# Designing a minibinder against a putative tRNA methyltransferase

Our target is a putative tRNA (cytidine(34)-2'-O)-methyltransferase.

Target sequence: MEIVLYQPEIAGNVGACIRLSANTNVPLNIIKPLGFNFQENKIRRAGLDYHDLASVSMYENWNEFKKNVNLDNVGYLSSKGNKNIWDVELKKYSHLIFGPESIGLPENIIRESKNIITIPMNSDSRSINLANAVSIVTYEYLRQNYKK

Starting binder: SKREKLLEFMATDEFADIKEEIIDVLRGDESDDPGEFTEQLFNLMDEENNALRKFAKENGYSYREVRKLFSEIVQ

Predicted complex (target, then binder):
């Protein structure tokens, strides 16, 4: 199972996800364009080494990503989903995709998918920060697959 | 073998130069402009990514297989 960030908008969130990927050995994929202004969005240098980046892939666009995957095996994180993250077997997905911070995944990407998954939140809650959402889902995946 | 061909490619000046630039950027001072660091890092990661895609295409390998093998070699 690999994590995918679709057109992320905040470099700090991407940096946190890179560190998470390195710490968990869960590969990270980034689908361009990157939505951040480098003047305002920054990644911290401290604690990053070359080997931390080895499992981080970049794709020019959605169409390039699609050539590399079976879309039937892709899960989509959205607050609009009716499948709770702990009610599905996350290991059955090859990839779990998270949308940009401001608007989430575009409708044209998730319209026909049966694999829309949500992180349960209190009613009336604001959206969860992208890096926090990725961490929650990654560790639920790890929890479900923890050594038996 | 695919692993041997990848190791040979990683030793070429083309790929090694990208790797050295990434390492140099990562060794920079925390007081440097963080926006410039971030931009340089993402541009170099994209260059490295494209080099691995080119290697995969030229040898008839899938990019995902090459990326997985590259990760195993580096880690």
């Amino acid at each position: 199972m690999e994590i995918v960030l679709y057109q992320p908008e905040i470099a700090g969130n991407v940096g946190a996800c890179i560190r998470l990927s390195a710490n968990t050995n869960v590969p990270l994929n980034i689908i361009k364009p990157l939505g951040f202004n480098f003047q305002e969005n920054k990644i911290r240098r401290a604690g990053l080494d070359y080997h931390d980046l080895a499992s981080v892939s970049m794709y020019e666009n959605w169409n390039e990503f699609k050539k590399n995957v079976n879309l039937d095996n892709v899960g989509y994180l959205s607050s609009k989903g009716n499948k709770n993250i702990w009610d599905v077997e996350l290991k059955k997905y090859s990839h779990l995709i998270f949308g940009p911070e401001s608007i989430g995944l575009p409708e044209n990407i998730i319209r026909e998918s049966k694999n829309i998954i949500t992180i349960p939140m209190n009613s009336d809650s604001r959206s969860i920060n992208l890096a926090n959402a990725v961490s929650i889902v990654t560790y639920e995946y790890l929890r479900q697959n923890y050594k038996k | 073998s695919k692993r041997e061909k990848l190791l040979e490619f990683m030793a070429t000046d083309e790929f090694a130069d990208i790797k050295e630039e990434i390492i140099d950027v990562l060794r920079g001072d925390e007081s440097d402009d963080p926006g410039e660091f971030t931009e340089q890092l993402f541009n170099l990661m994209d260059e490295e990514n494209n080099a691995l895609r080119k290697f995969a295409k030229e040898n008839g390998y899938s990019y995902r297989e090459v990326r997985k093998l590259f990760s195993e070699i580096v880690q």

Every structure and outcome here was computed, and none was measured.

## 1. F37E/R53A

In the starting binder, our baseline, F37 rested against target I43 and R45, while R53 hydrogen-bonded to the backbone of target M58 and touched Y59. Against that baseline, F37E/R53A likely lost on binding, and by a wide margin. The mutant could not be placed reliably on the target. Losing an aromatic contact, a hydrogen bond or both may have been responsible.

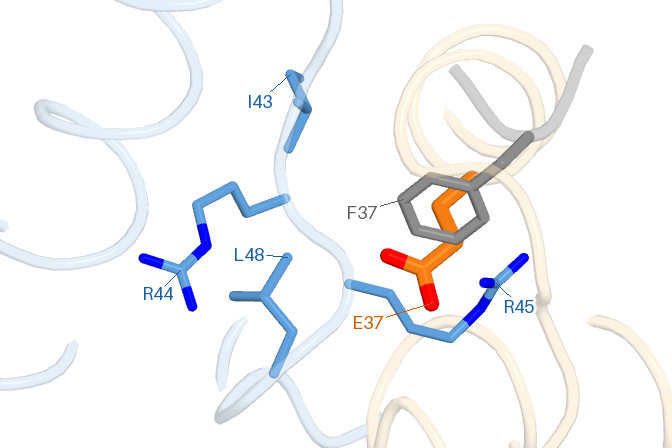
F37E near target I43, R44, R45 and L48, overlaid on the baseline pose, with the old side chain gray, the new one orange and target residues blue. Each close-up shows one of several predicted models, with close polar atoms joined by dashes; only those that persist from model to model count as bonds in the text.

## 2. D32L/E39R

Binder D32, in a loop, only grazed target R45, and E39, on helix 3, lay against target F38. D32L/E39R was predicted to leave binding as it was. Each new side chain kept the same partner, so charge at these positions seemed to matter little here.

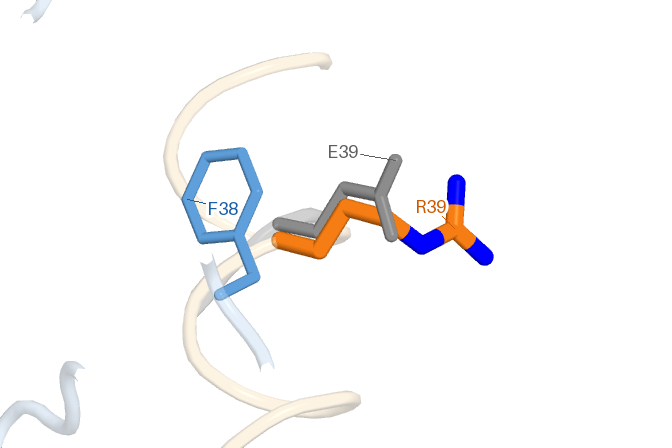
E39R beside target F38.

## 3. G28E/G35V

Now take two binder glycines: G28 skimmed target R45, and G35 skimmed target F38 and K42. For G28E/G35V, predicted affinity declined. The glutamate still hardly reached R45, though the valine met target F38 and Q39. Added contact need not help, and either site may have depended on glycine's small size or flexibility.

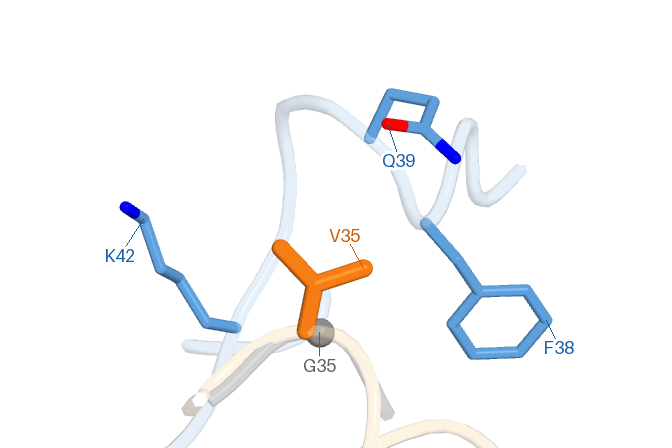
G35V with target F38, Q39 and K42.

## 4. T38N/S71L

Binder T38 touched target F38 and I43 and hydrogen-bonded to the I43 backbone, while S71, on helix 4, met target A54 and S55. T38N/S71L was predicted to leave the binder far less able to bind. The asparagine traded those contacts for target A11, the leucine additionally reached target P27, and binder I23 left target Y50. Such scattered changes suggested that the binder had shifted.

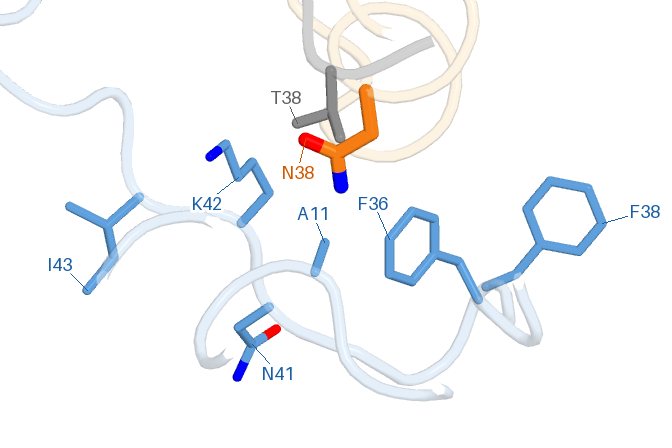
T38N among target A11, F36, F38, N41, K42 and I43.

## 5. I22L/N49T

Binder I22, on helix 2, leaned on target Y50, and N49, on helix 3, touched target M58 and hydrogen-bonded to its backbone. Against the baseline, I22L/N49T likely won on binding. The leucine stayed on Y50, while the threonine kept the bond and added target S57. Binder F42 and M45 also reached M58, so a snugger fit along that target strand may explain the gain. This pair became the baseline.

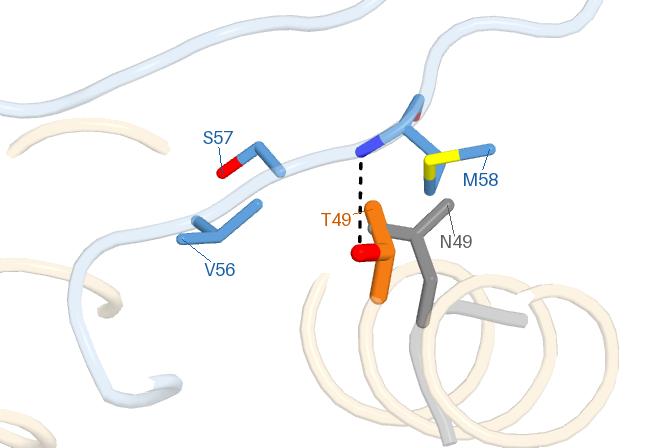
N49T alongside target V56, S57 and M58.

## 6. K19N/F37Y

Binder K19 lay against target Y50, and F37 against target I43 and R45. In the prediction, K19N/F37Y weakened binding. The asparagine gained a hydrogen bond to Y50, but the tyrosine swapped R45 for R44, and binder V25 lost its backbone bond to R45. Disturbing that patch perhaps cost more than the new bond returned.

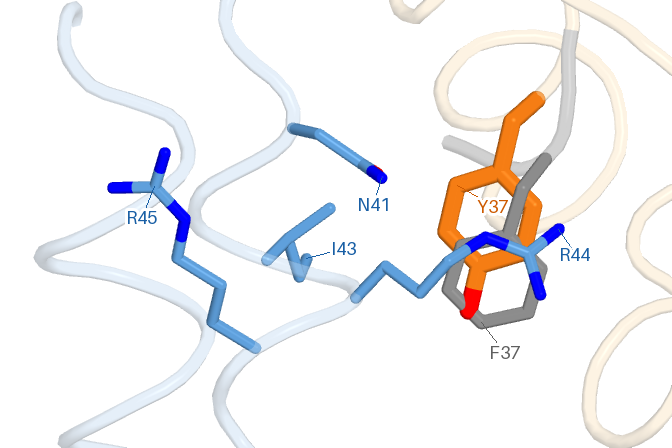
F37Y with target N41, I43, R44 and R45.

## 7. T38I/Y63F

These mutations each removed a hydroxyl. Binder T38 had touched target F38, K42 and I43, bonding to the I43 backbone, and Y63 had bonded to target S57. For T38I/Y63F, computed affinity held steady. The isoleucine settled against target F36 and I43, and the phenylalanine stayed on S57. Both hydrogen bonds seemed dispensable, though new bonds from binder G28 and D32 to target R44 may have compensated.

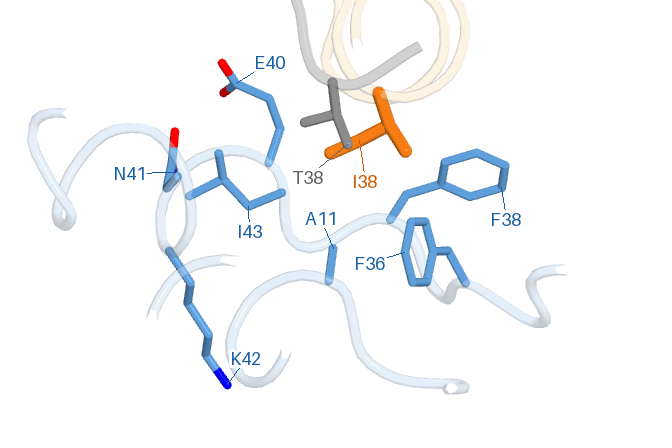
T38I among target A11, F36, F38, E40, N41, K42 and I43.

## 8. L26D/F37H

Binder L26 nestled against target L48, D49 and Y50, next to the I43 and R45 patch covered by binder F37. L26D/F37H was expected to leave the binder much less able to bind. The aspartate touched only D49, and the histidine found no stable partner. Replacing a greasy side chain with an acid, right beside another acid, was plausibly costly.

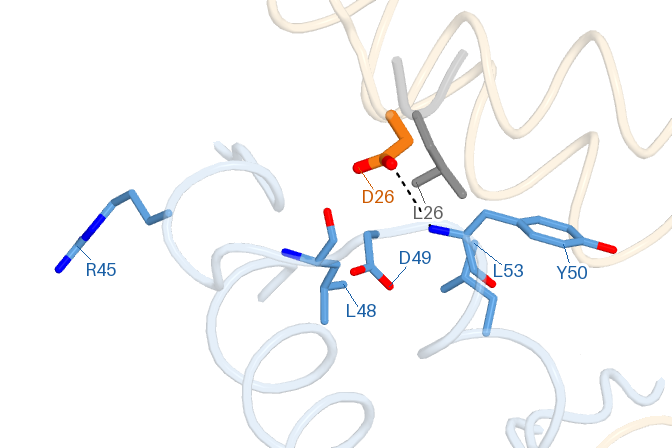
L26D with target R45, L48, D49, Y50 and L53.

## 9. L26I/F37Q

Consider the same binder positions, with L26 on target L48, D49 and Y50, and F37 on target I43 and R45. Against the baseline, L26I/F37Q likely tied on binding. The isoleucine kept all of leucine's partners, added target L53 and bonded through its backbone to R45, which the glutamine also hydrogen-bonded. So the ring at 37 appeared replaceable, at least while 26 stayed hydrophobic.

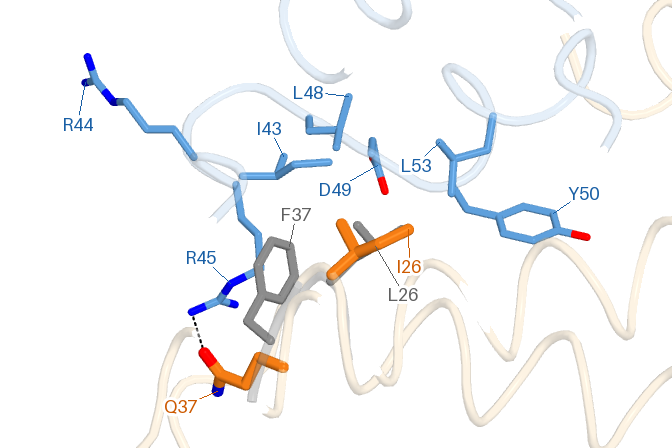
L26I and F37Q with target I43, R44, R45, L48, D49, Y50 and L53.

## 10. E39R/E48R

On binder helix 3, E39 touched target F38, and E48 lay against target Y50 and hydrogen-bonded to it. E39R/E48R was predicted to strengthen binding. R39 stayed on F38, while R48 moved to target L53 and bonded to its backbone, as arginine's long, hydrogen-donating side chain can. Binder G28 and G35 also formed backbone bonds with target R44 and F38, respectively, as bonds to R45 disappeared.

Since E39R had tied in mutant 2, E48R looked the likelier contributor, but it was never tested alone. Both mutations joined the baseline.

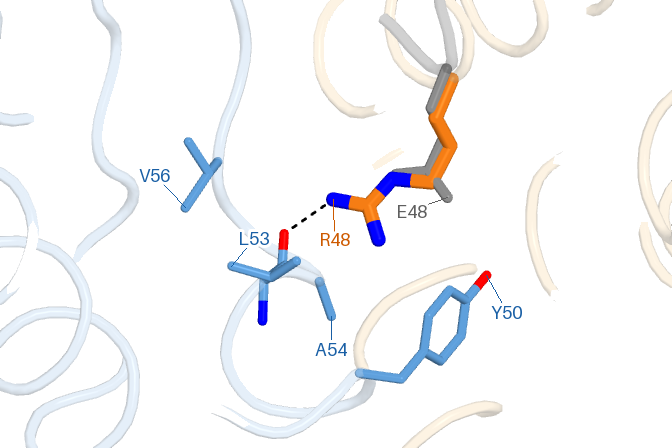
E48R near target Y50, L53, A54 and V56.

## 11. L26P/R67K

Binder L26 still covered target L48, D49 and Y50. R67 formed a salt bridge with target E2, hydrogen-bonded to N29 and S57, and touched P27 and S55. For L26P/R67K, predicted affinity fell steeply. The lysine preserved the polar links but lost P27 and S55, and the proline held only L48. Proline can distort a helix, and, as in mutant 8, position 26 had let go of Y50, making it the stronger suspect.

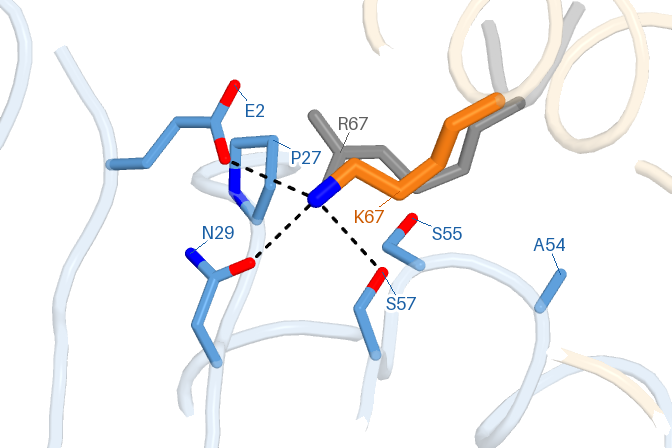
R67K with target E2, P27, N29, A54, S55 and S57.

## 12. R67H/S71I

Binder R67 linked target E2, N29 and S57, while S71 touched target A54 and bonded to S55. R67H/S71I was predicted to leave the binder just as able to bind. The histidine gave up the salt bridge but bonded to S57 and the A54 backbone, and the isoleucine lay against A54 and S55. These contacts may have offset the loss, and the baseline stayed unchanged.

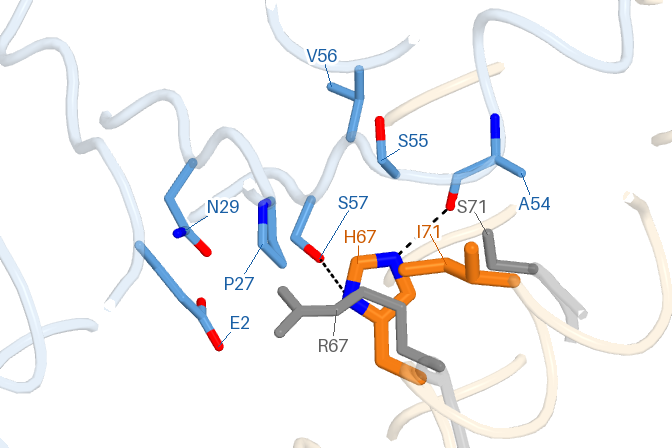
R67H and S71I with target E2, P27, N29, A54, S55, V56 and S57.

## 13. G35V/R64S

Binder G35 now shared a backbone hydrogen bond with target F38, and R64 formed a salt bridge with target E2. Against the baseline, G35V/R64S likely lost on binding. The valine touched target F38 and Q39 without that bond, and the serine scarcely reached E2. Either loss could have mattered, though both mutants carrying G35V had fared worse.

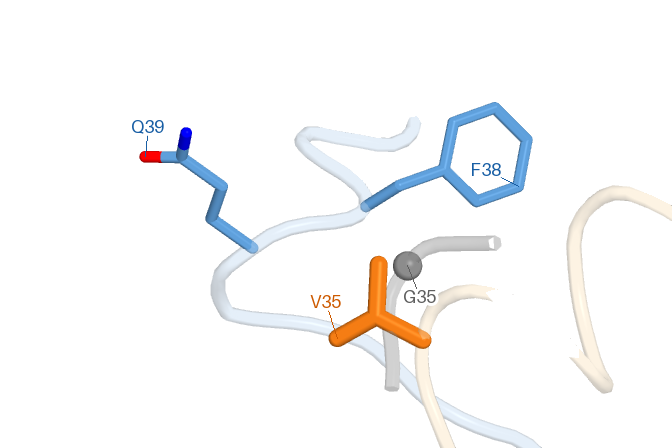
G35V beside target F38 and Q39.

## 14. F15W/R64D

Binder F15 only brushed target Y50, while R64 paired with target E2. F15W/R64D weakened the modelled binding. The tryptophan made no more contact than before, and the aspartate put a negative charge near E2. Binder R67 also lost its bonds to target N29 and S57, so repulsion may have unsettled helix 4.

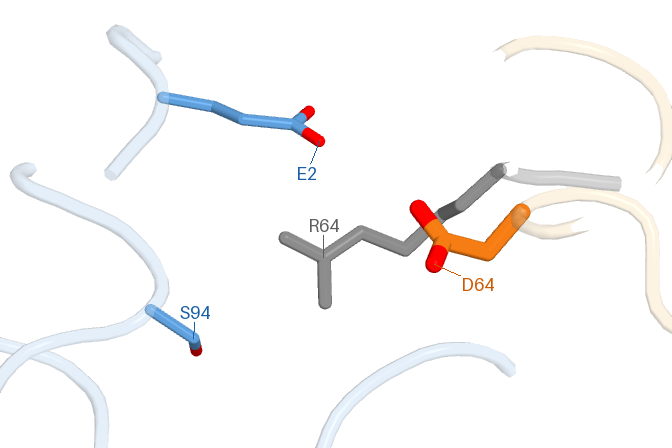
R64D near target E2 and S94.

## 15. E36K/Q75S

Binder E36 made only glancing contact with target F38, as did the terminal Q75 with target H51. For E36K/Q75S, predicted affinity was essentially unchanged. Neither replacement held a steady contact, and binder V74 left target A54. These fringe positions presumably contributed little.

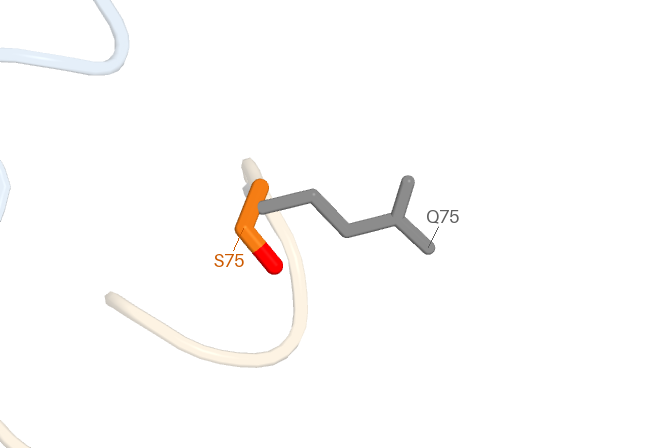
Q75S, with no target residue close enough to draw.

## 16. R39K/L41I

Binder R39 rested on target F38, and L41 just reached target I43 and L53. R39K/L41I was expected to leave the binder less able to bind. The lysine lost steady contact with the target, and the isoleucine only grazed I43. The missing F38 contact may have mattered, or isoleucine's branching may have suited the helix less well.

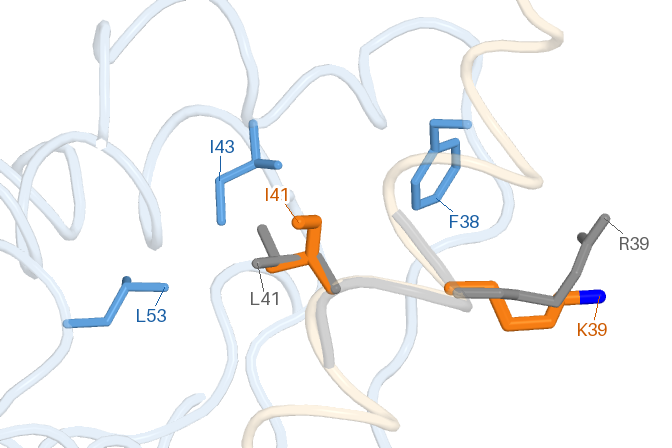
L41I and R39K with target F38, I43 and L53.

## 17. R39H/R48F

Binder R39 lay on target F38, and R48 touched target L53 and bonded to its backbone. Against the baseline, R39H/R48F likely lost on binding. The histidine kept F38, but the phenylalanine, whose ring cannot donate that bond, turned to target Y50. The backbone bonds made by binder G28 and G35 vanished too, so much of what mutant 10 had gained seemed undone.

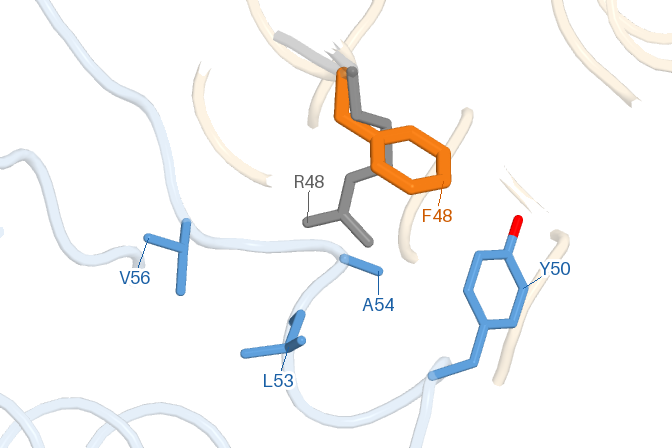
R48F near target Y50, L53, A54 and V56.

## What this target wants

The best design was mutant 10, carrying I22L/E39R/E48R/N49T. It had a confidently modelled interface and was predicted to bind better than the starting binder.

Final binder: SKREKLLEFMATDEFADIKEELIDVLRGDESDDPGEFTRQLFNLMDERTNALRKFAKENGYSYREVRKLFSEIVQ

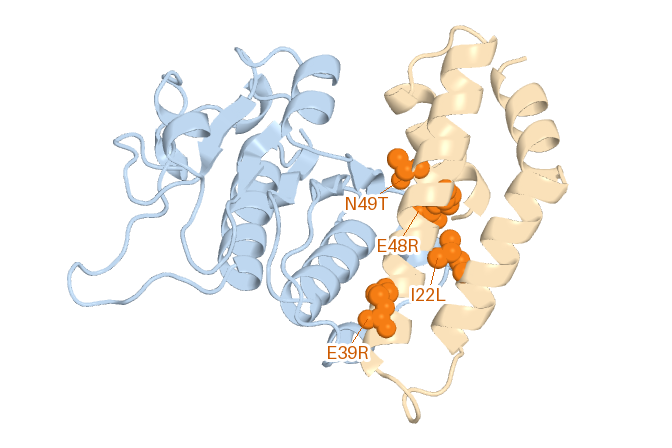
The final complex, with the target pale blue, the binder pale orange and side chains that differ from the start as orange spheres.

So what did the predictions favor? Mutations always came in pairs, so each preference is an inference. Around target Y50, they favored hydrophobic packing from binder L22, I23, F70 and V74, with leucine or isoleucine at 26. Binder F42, against target V14, L34, F36, I43 and M58, and M45, against target L53 and V56, formed another greasy patch, though neither was mutated.

They also favored hydrogen bonds to the target's backbone, from binder R48 to L53 and from binder T49 and R53 to M58. Glycine suited binder positions 28 and 35, arginine at 39 covered target F38, and arginine at 64 complemented target E2. Binder 37 accommodated phenylalanine, or glutamine alongside I26, and 38 took threonine or isoleucine.

The predictions argued against aspartate or proline at binder 26, valine at 35, an aromatic ring at 48 and giving up the positive charge at 64. They also warned against F37E/R53A and T38N/S71L, although neither large loss could be traced to a single mutation.